# Fitting a minibinder to a hydrophobic patch on CbiX

The site on the cobalamin biosynthesis protein CbiX from Kyrpidia is rich in leucine, isoleucine and proline, whose side chains offer no hydrogen bonds. A binder must cover this greasy surface while accommodating a glutamate and the polar backbone of a strand. Every structure and outcome here is computed, and none comes from a binding measurement.

Target sequence: MAGTAVLLIGHGSQLQTAAEDMYRVMDDLKRSGRWDIVEAAFLEITPPSIPEGIERCINQGAGRVVIVPYFLHLGKHVLRDLPRIIEEAGRRHPGIQIGLGGHLGYDPRLALIVEERAEQALAAMDTAVG

Starting binder: GKYPVDKKQLENFVKALKKGDYDEALMYFWIMWTALGAKSSKKEFFEDLKERMKKDPEAYKKIEKFYEKHIKQ

Modelled complex:
């Protein structure tokens, strides 16, 4: 039975460590055991490219690839480039379902993260005053 | 309508239209369109969604602005 892959999309960067947070999320997804295949790909600069990332998923036995942009904000890459890339990949791999998931965007869990980071900063500021 | 779209994603699309957030609406448009295999033209898929909106006057008015911003091209 063909598996389902989650393909996380980063921006790409000349800075080698720029994607570290996304890789940690990817590792968490792998450890969850809910996803057969979890891969990363990038819009620019950093390999693999999105077409290459899709290929990696298919080569591991994926019959379905769900692409999740690892972005808090919508931009022209998500709104313009990803649909085009997915359309082209679908033509190249006609037996494979390739779909776009939503970007990260809003989630109430993000508010909890922001609150935690703010509290940490406030604690540090209080210590400095003392 | 003509295309079997996910009900929750269509609901999200309509909610975004009603807020006037046409970029968010476009994201849901692409989610639905790629789930169908990205085989129809954007305009064909748009017309199908518009037809579904005829029973919701607020959404129907907003979808034309969405068209002008993102689909007309």
């Amino acid at each position: 039975m063909a598996g389902t892959a989650v393909l996380l999309i980063g921006h790409g960067s000349q800075l080698q460590t720029a994607a570290e947070d996304m890789y940690r999320v990817m590792d968490d997804l792998k450890r969850s055991g809910r996803w057969d295949i979890v891969e990363a790909a990038f819009l620019e600069i950093t390999p693999p490219s999105i077409p290459e990332g899709i290929e990696r998923c298919i080569n591991q036995g994926a019959g379905r690839v769900v692409i999740v942009p690892y972005f808090l904000h919508l931009g022209k890459h998500v709104l313009r480039d990803l649909p085009r890339i997915i359309e082209e990949a679908g033509r190249r791999h006609p037996g494979i379902q390739i779909g776009l998931g939503g970007h990260l965007g809003y989630d109430p869990r993000l508010a909890l993260i922001v609150e935690e980071r703010a509290e940490q900063a406030l604690a540090a500021m209080d210590t400095a005053v003392g | 309508g003509k295309y079997p779209v996910d009900k929750k994603q269509l609901e999200n699309f309509v909610k975004a239209l009603k807020k006037g957030d046409y970029d968010e609406a476009l994201m849901y448009f692409w989610i639905m369109w790629t789930a169908l295999g990205a085989k129809s033209s954007k305009k064909e898929f748009f017309e199908d969604l518009k037809e579904r909106m005829k029973k919701d006057p607020e959404a129907y008015k907003k979808i034309e602005k969405f068209y002008e911003k993102h689909i007309k091209q």

Initially, the binder's second helix lies across the site. Each candidate mutates the parent, the best binder so far. Residues belong to the binder unless marked as the target's.

## Candidate 1

Q: What follows from lysine 8 to arginine, isoleucine 31 to leucine and alanine 38 to asparagine?

A: Predicted binding weakens greatly. In the parent, Ile31 rests on target Leu100 and Gly101, and Ala38 on target Glu87. The candidate cannot be placed reliably, leaving the cause open.

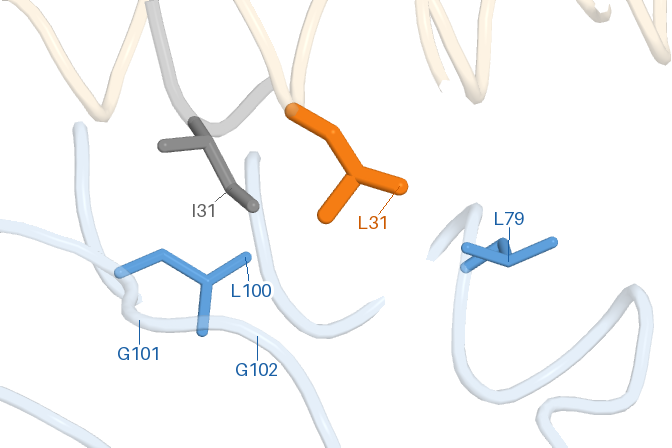
Isoleucine 31 to leucine, old side chain gray and new orange, with target Leu100 and Gly101 in blue. These views use one predicted model apiece and draw its polar contacts as dashes; some don't hold up in repeat predictions, and the text doesn't count them.

## Candidate 2

Q: How do leucine 26 to tyrosine, methionine 27 to phenylalanine, tryptophan 30 to phenylalanine and lysine 62 to glutamine fare?

A: The modelled interface improves, and this becomes the parent. The binder shifts, with position 26 moving from target Leu79 to Pro83, and Phe27 covering the same target leucines as methionine: Leu74, Leu79 and Leu100. Phe30 gives up tryptophan's hydrogen bond to the target backbone but extends from target Pro83 to Ile86, Glu87 and Leu100. Some packing by Trp33, Thr34 and Ala38 goes, while Lys42 gains a salt bridge to target Glu87. Flat, nonpolar rings plausibly suit this patch, though no mutation is tested alone.

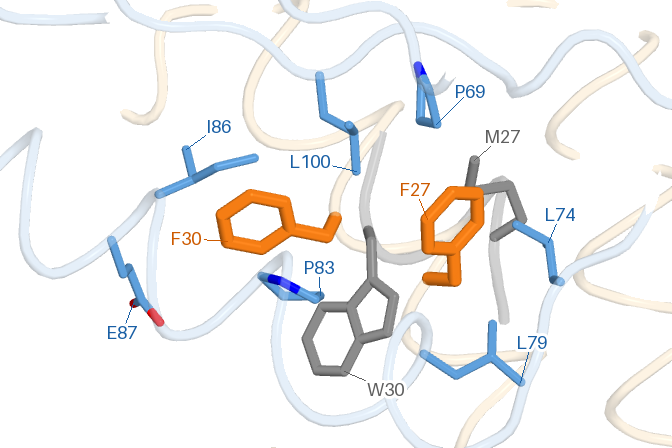
Methionine 27 and tryptophan 30 to phenylalanine, with target Leu74, Leu79, Ile86 and Leu100.

## Candidate 3

Q: What about aspartate 23 to proline, glutamate 24 to glycine, and phenylalanines 27 and 30 to glutamate?

A: This is a far poorer predicted binder, with no dependable placement. Burying carboxylates against leucines is probably costly, and proline and glycine may unsettle the helix.

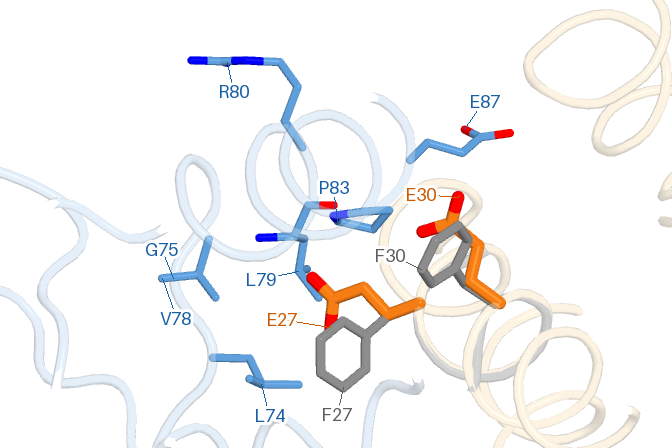
Phenylalanines 27 and 30 to glutamate, overlaid on the parent's pose near target Leu79 and Pro83.

## Candidate 4

Q: What comes of aspartate 6 to asparagine, phenylalanine 27 to methionine, phenylalanine 30 to tryptophan and isoleucine 31 to leucine?

A: The modelled interface deteriorates sharply, and its geometry becomes uncertain. All three altered side chains around target Leu100 remain hydrophobic, suggesting that shape also matters.

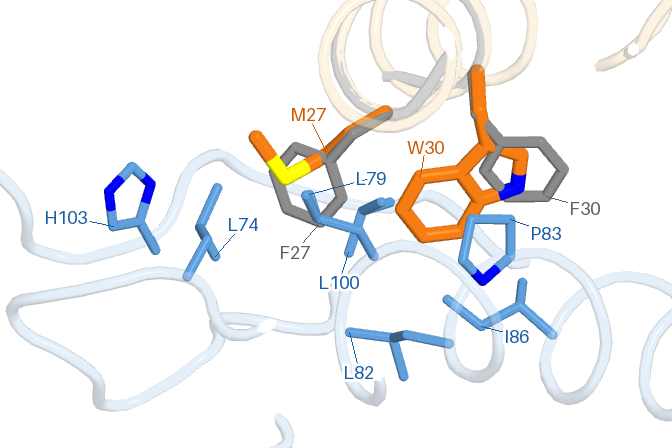
Phenylalanine 27 to methionine and phenylalanine 30 to tryptophan, overlaid on the parent's pose near target Leu100.

## Candidate 5

Q: What do lysine 15 to arginine, alanine 38 to methionine and glutamate 64 to aspartate do?

A: They are predicted to strengthen binding and are carried forward. Loop residue Ala38 has no steady contact in the parent, whereas the longer methionine grazes target Gly90 and Ile98. This may extend the hydrophobic footprint, although the other two mutations could act indirectly.

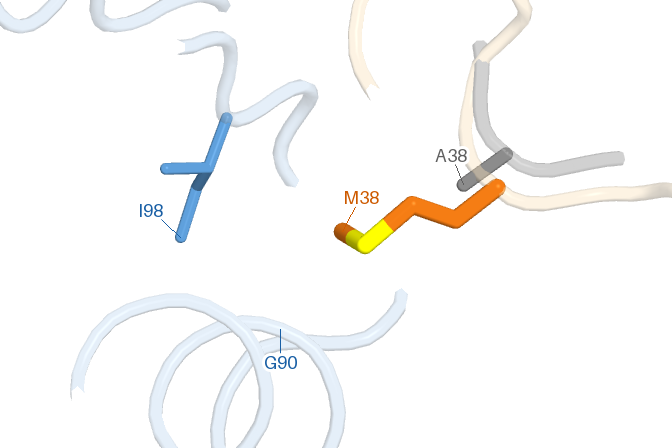
Alanine 38 to methionine, with target Gly90 and Ile98.

## Candidate 6

Q: How do phenylalanine 27 to tryptophan, phenylalanine 30 to leucine and isoleucine 31 to glycine fare?

A: Predicted binding is much weaker. Trp27 reaches more of the target, but Leu30 loses target Ile86, and Gly31 only brushes target Leu100. Extra bulk at one position apparently cannot replace packing at the others.

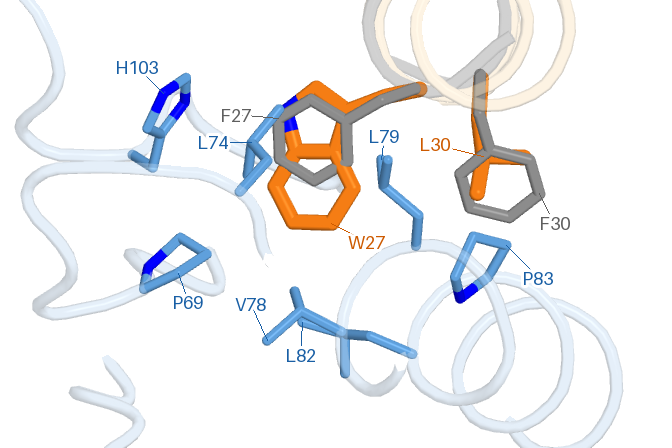
Phenylalanine 27 to tryptophan and phenylalanine 30 to leucine, with target Val78, Leu82 and Pro83.

## Candidate 7

Q: What about glycine 20 to glutamate, serine 41 to alanine and histidine 70 to lysine?

A: Predicted binding is essentially unchanged, so the parent stays. These loop and fourth-helix positions make no lasting target contact before or after.

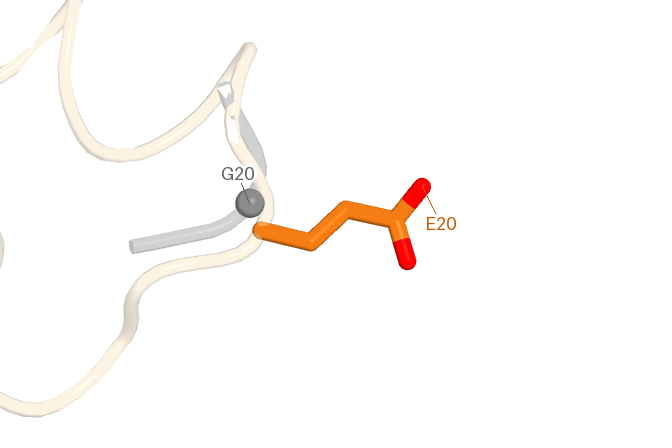
Glycine 20 to glutamate, with no target residue nearby.

## Candidate 8

Q: What follows from aspartate 23 to methionine, glutamate 24 to glutamine, phenylalanine 30 to isoleucine and threonine 34 to methionine?

A: The modelled interface deteriorates. Ile30 retains only target Pro83. Met34 reaches target Ile86 and Ile98 but loses threonine's hydrogen bond to the backbone of target Leu100. These losses seem to outweigh the new packing.

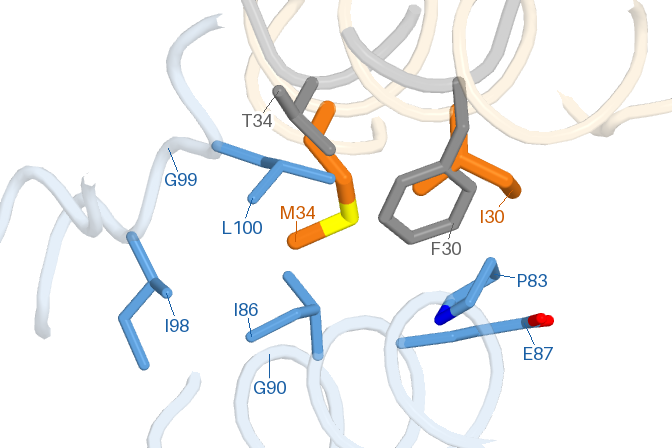
Phenylalanine 30 to isoleucine and threonine 34 to methionine, with target Pro83, Ile98 and Leu100.

## Candidate 9

Q: What happens when glutamate 24, isoleucine 31 and lysine 42 all change to leucine?

A: The result is a poorer predicted binder. Leu31 keeps isoleucine's partners, but uncharged Leu42 cannot pair with target Glu87, and Phe30 slips off target Leu100. Either loss could contribute.

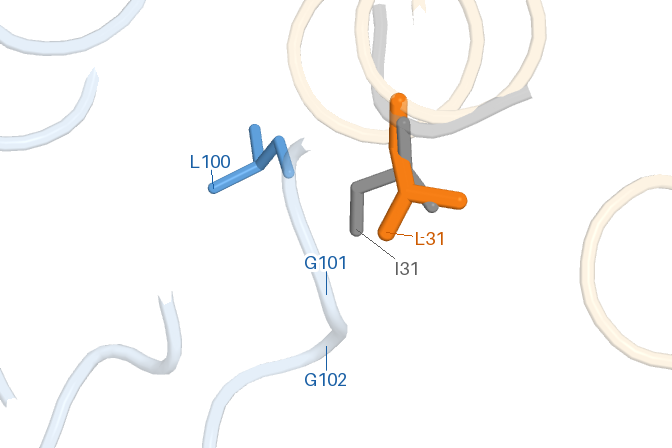
Isoleucine 31 to leucine, with target Leu100 and Gly101.

## Candidate 10

Q: How do tyrosine 26 to lysine, phenylalanine 27 to tyrosine and threonine 34 to serine fare?

A: They are predicted to weaken binding greatly. Lys26 and Ser34 preserve the existing contacts, and Tyr27 adds hydrogen bonds to target His103. However, Phe30 loses target Ile86 and Leu100, so the polar gain may come at the expense of hydrophobic burial.

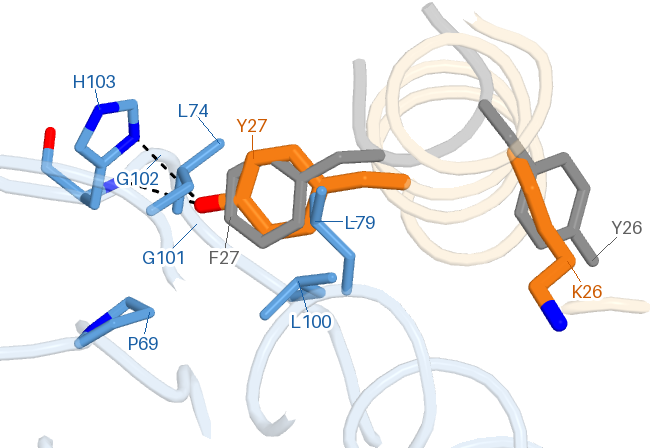
Phenylalanine 27 to tyrosine and tyrosine 26 to lysine, with target Leu100 and His103.

## Candidate 11

Q: What comes of aspartate 23 to threonine, tyrosine 26 to histidine, phenylalanine 30 to tryptophan and lysine 42 to leucine?

A: Predicted binding falls steeply, and no trustworthy arrangement emerges. Changing both rings on target Pro83 while removing the salt bridge may be responsible.

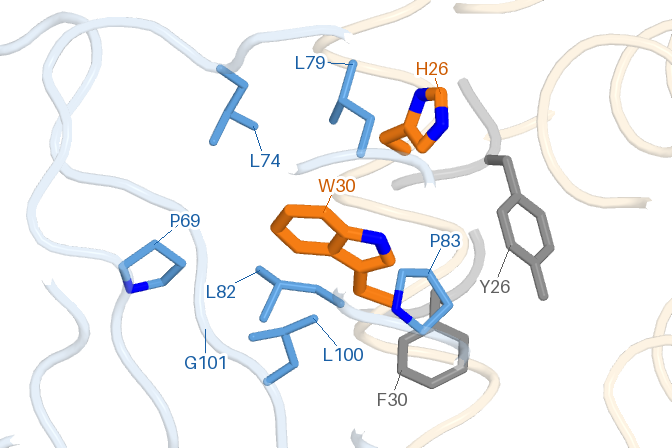
Phenylalanine 30 to tryptophan and tyrosine 26 to histidine, with target Leu79 and Pro83.

## Candidate 12

Q: What do serine 40 to valine, glutamate 44 to aspartate and methionine 53 to leucine do?

A: They give a better predicted binder, which becomes the parent. These positions, in the third helix and the loop before it, have no steady target partners in either design, so contacts do not explain the gain.

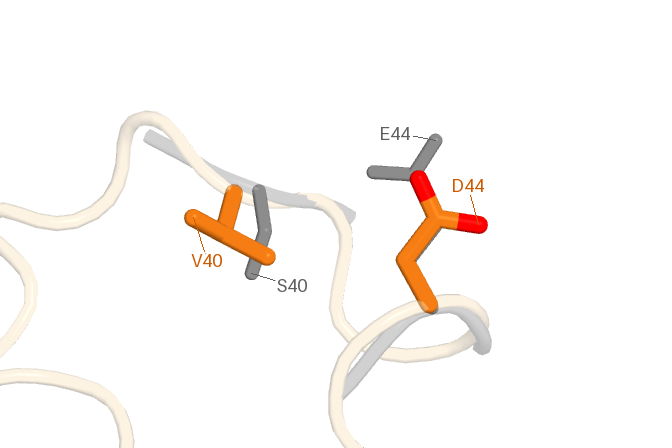
Serine 40 to valine and glutamate 44 to aspartate, with no target residue nearby.

## Candidate 13

Q: What about glutamine 9 to arginine, aspartate 23 to glutamate and tyrosine 28 to phenylalanine?

A: The modelled interface deteriorates. Position 23 loosens against target Leu79, and the ring at 28, now without its hydroxyl, leaves target His103. Both peripheral contacts may matter.

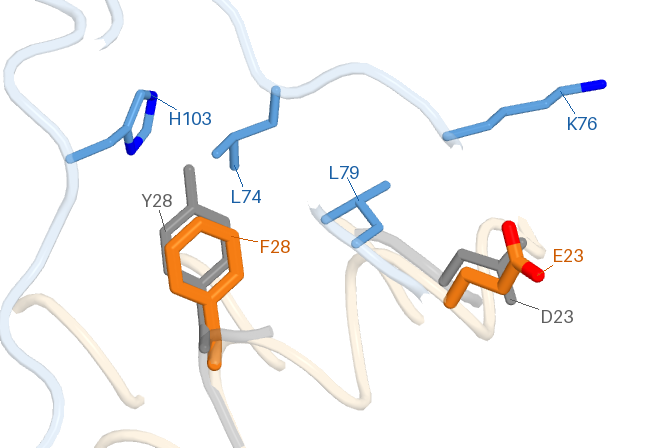
Aspartate 23 to glutamate and tyrosine 28 to phenylalanine, with target Leu79 and His103.

## Candidate 14

Q: What follows from aspartate 23 to asparagine, glutamate 24 and tyrosine 26 to arginine, and methionine 38 to isoleucine?

A: Binding is predicted to weaken. Arg26 adds a hydrogen bond to the backbone of target Arg80, and position 38 trades target Ile98 for Gly95 and Gln97. Meanwhile, Phe30 loses target Ile86 and Leu100, which plausibly costs more than these contacts return.

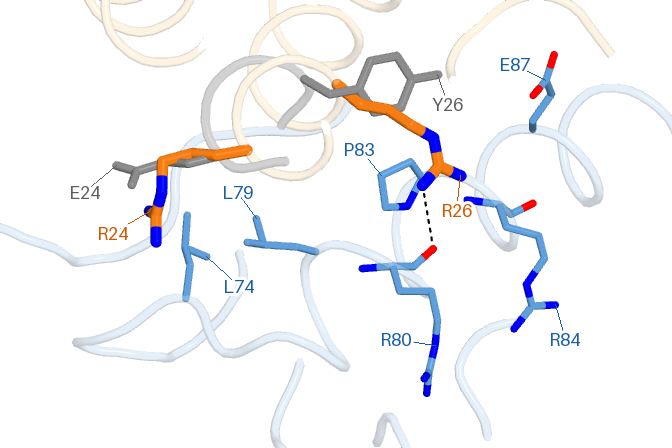
Tyrosine 26 and glutamate 24 to arginine, with target Leu79, Arg80 and Pro83.

## Candidate 15

Q: How do lysine 8 to tyrosine, tyrosine 28 to histidine and isoleucine 31 to leucine fare?

A: This is a much poorer predicted binder. Tyr8 gains packing and a hydrogen bond with target Tyr106, and Leu31 keeps isoleucine's partners. The cost may lie in His28 leaving target His103 and Trp33 leaving target Glu87.

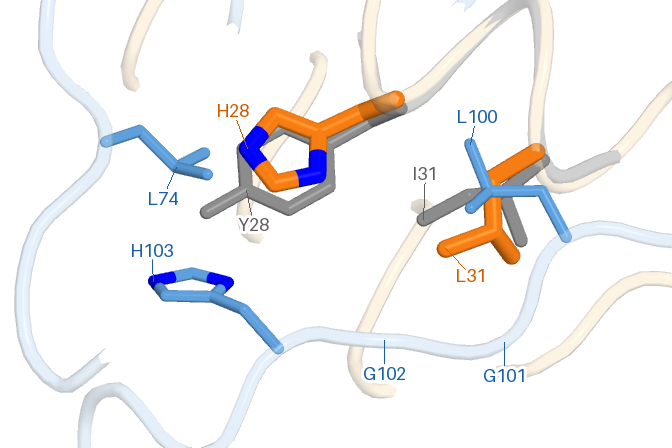
Isoleucine 31 to leucine and tyrosine 28 to histidine, with target Leu100 and His103.

## Candidate 16

Q: What comes of aspartate 23 to glutamate, tyrosine 26 to aspartate and phenylalanine 30 to tryptophan?

A: The modelled interface deteriorates severely. Short Asp26 scarcely reaches target Pro83, Trp30 misses target Leu100, and both Trp33 and Lys42 release target Glu87. The larger ring may seat less deeply.

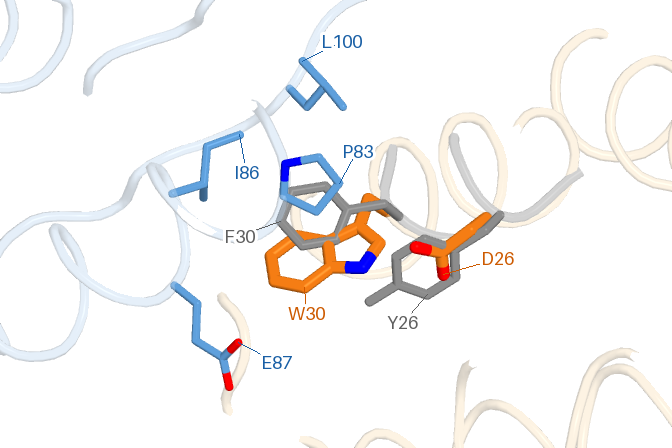
Phenylalanine 30 to tryptophan and tyrosine 26 to aspartate, with target Pro83 and Glu87.

## Candidate 17

Q: What do aspartate 23 to glutamate, phenylalanine 30 to isoleucine and isoleucine 63 to leucine do?

A: They weaken predicted binding. Although Tyr26 gains a hydrogen bond to target Glu87, Ile30 loses target Pro83 and Ile86. As in candidate 8, isoleucine seems too short to span phenylalanine's partners.

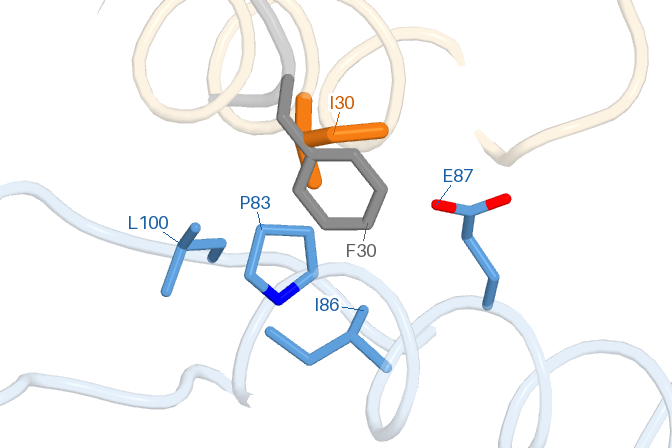
Phenylalanine 30 to isoleucine, with target Pro83, Ile86, Glu87 and Leu100.

## Candidate 18

Q: What about aspartate 23 to leucine, glutamate 24 to arginine, tyrosine 28 to leucine and phenylalanine 30 to tryptophan?

A: A far poorer predicted binder results. Leu28 abandons target His103, Trp33 leaves target Glu87, and Trp30 again misses target Leu100. Wider packing by Leu23 and Phe27 apparently cannot compensate.

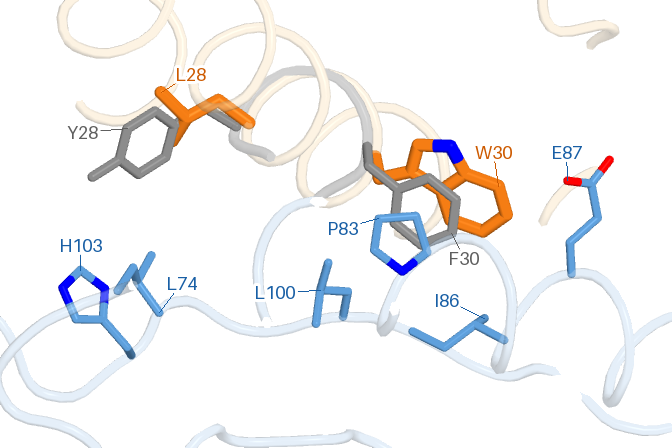
Phenylalanine 30 to tryptophan and tyrosine 28 to leucine, with target Leu100 and His103.

## Candidate 19

Q: What follows from arginine 15 to lysine, phenylalanine 27 to methionine and tryptophan 33 to arginine?

A: Predicted binding weakens sharply. Met27 leaves target Leu74 and Leu100 for the target's helix, probably uncovering part of the patch. Arg33 forms a salt bridge with target Glu87, but Lys42 loses its own.

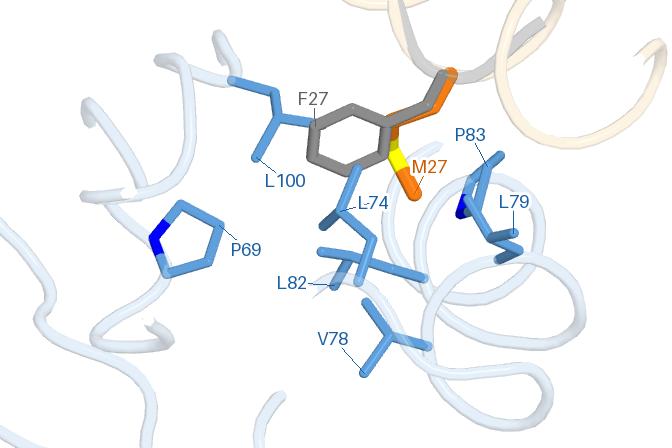
Phenylalanine 27 to methionine, with target Leu74, Leu79, Leu82 and Leu100.

## What the predictions favor

Candidate 12, which also carries the mutations of candidates 2 and 5, is the best overall. It is a far better predicted binder than the start, with a confidently modelled interface.

Final binder: GKYPVDKKQLENFVRALKKGDYDEAYFYFFIMWTALGMKVSKKDFFEDLKERLKKDPEAYKQIDKFYEKHIKQ

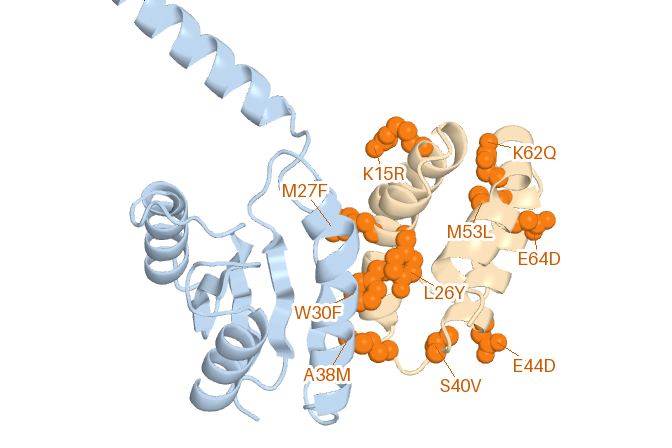
The final complex, target pale blue and binder pale orange, with side chains changed from the start as orange spheres.

The predictions favor a hydrophobic helix face: Phe27 across the target's leucines, Phe30 spanning target Pro83 to Leu100, and Ile31 on target Leu100 and Gly101. Around it, they favor a small hydrogen-bonding side chain at 34 and a positive charge at 42 for target Glu87. Aromatic Tyr26, Tyr28 and Trp33 meet target Pro83, His103 and Glu87 respectively, while Asp23 rests on target Leu79 and Met38 reaches target Ile98.

Because mutations come in groups, these preferences are inferences. The predictions disfavor replacing either phenylalanine, even with another aromatic, putting leucine or glycine at 31, and gaining peripheral hydrogen bonds at the expense of central packing.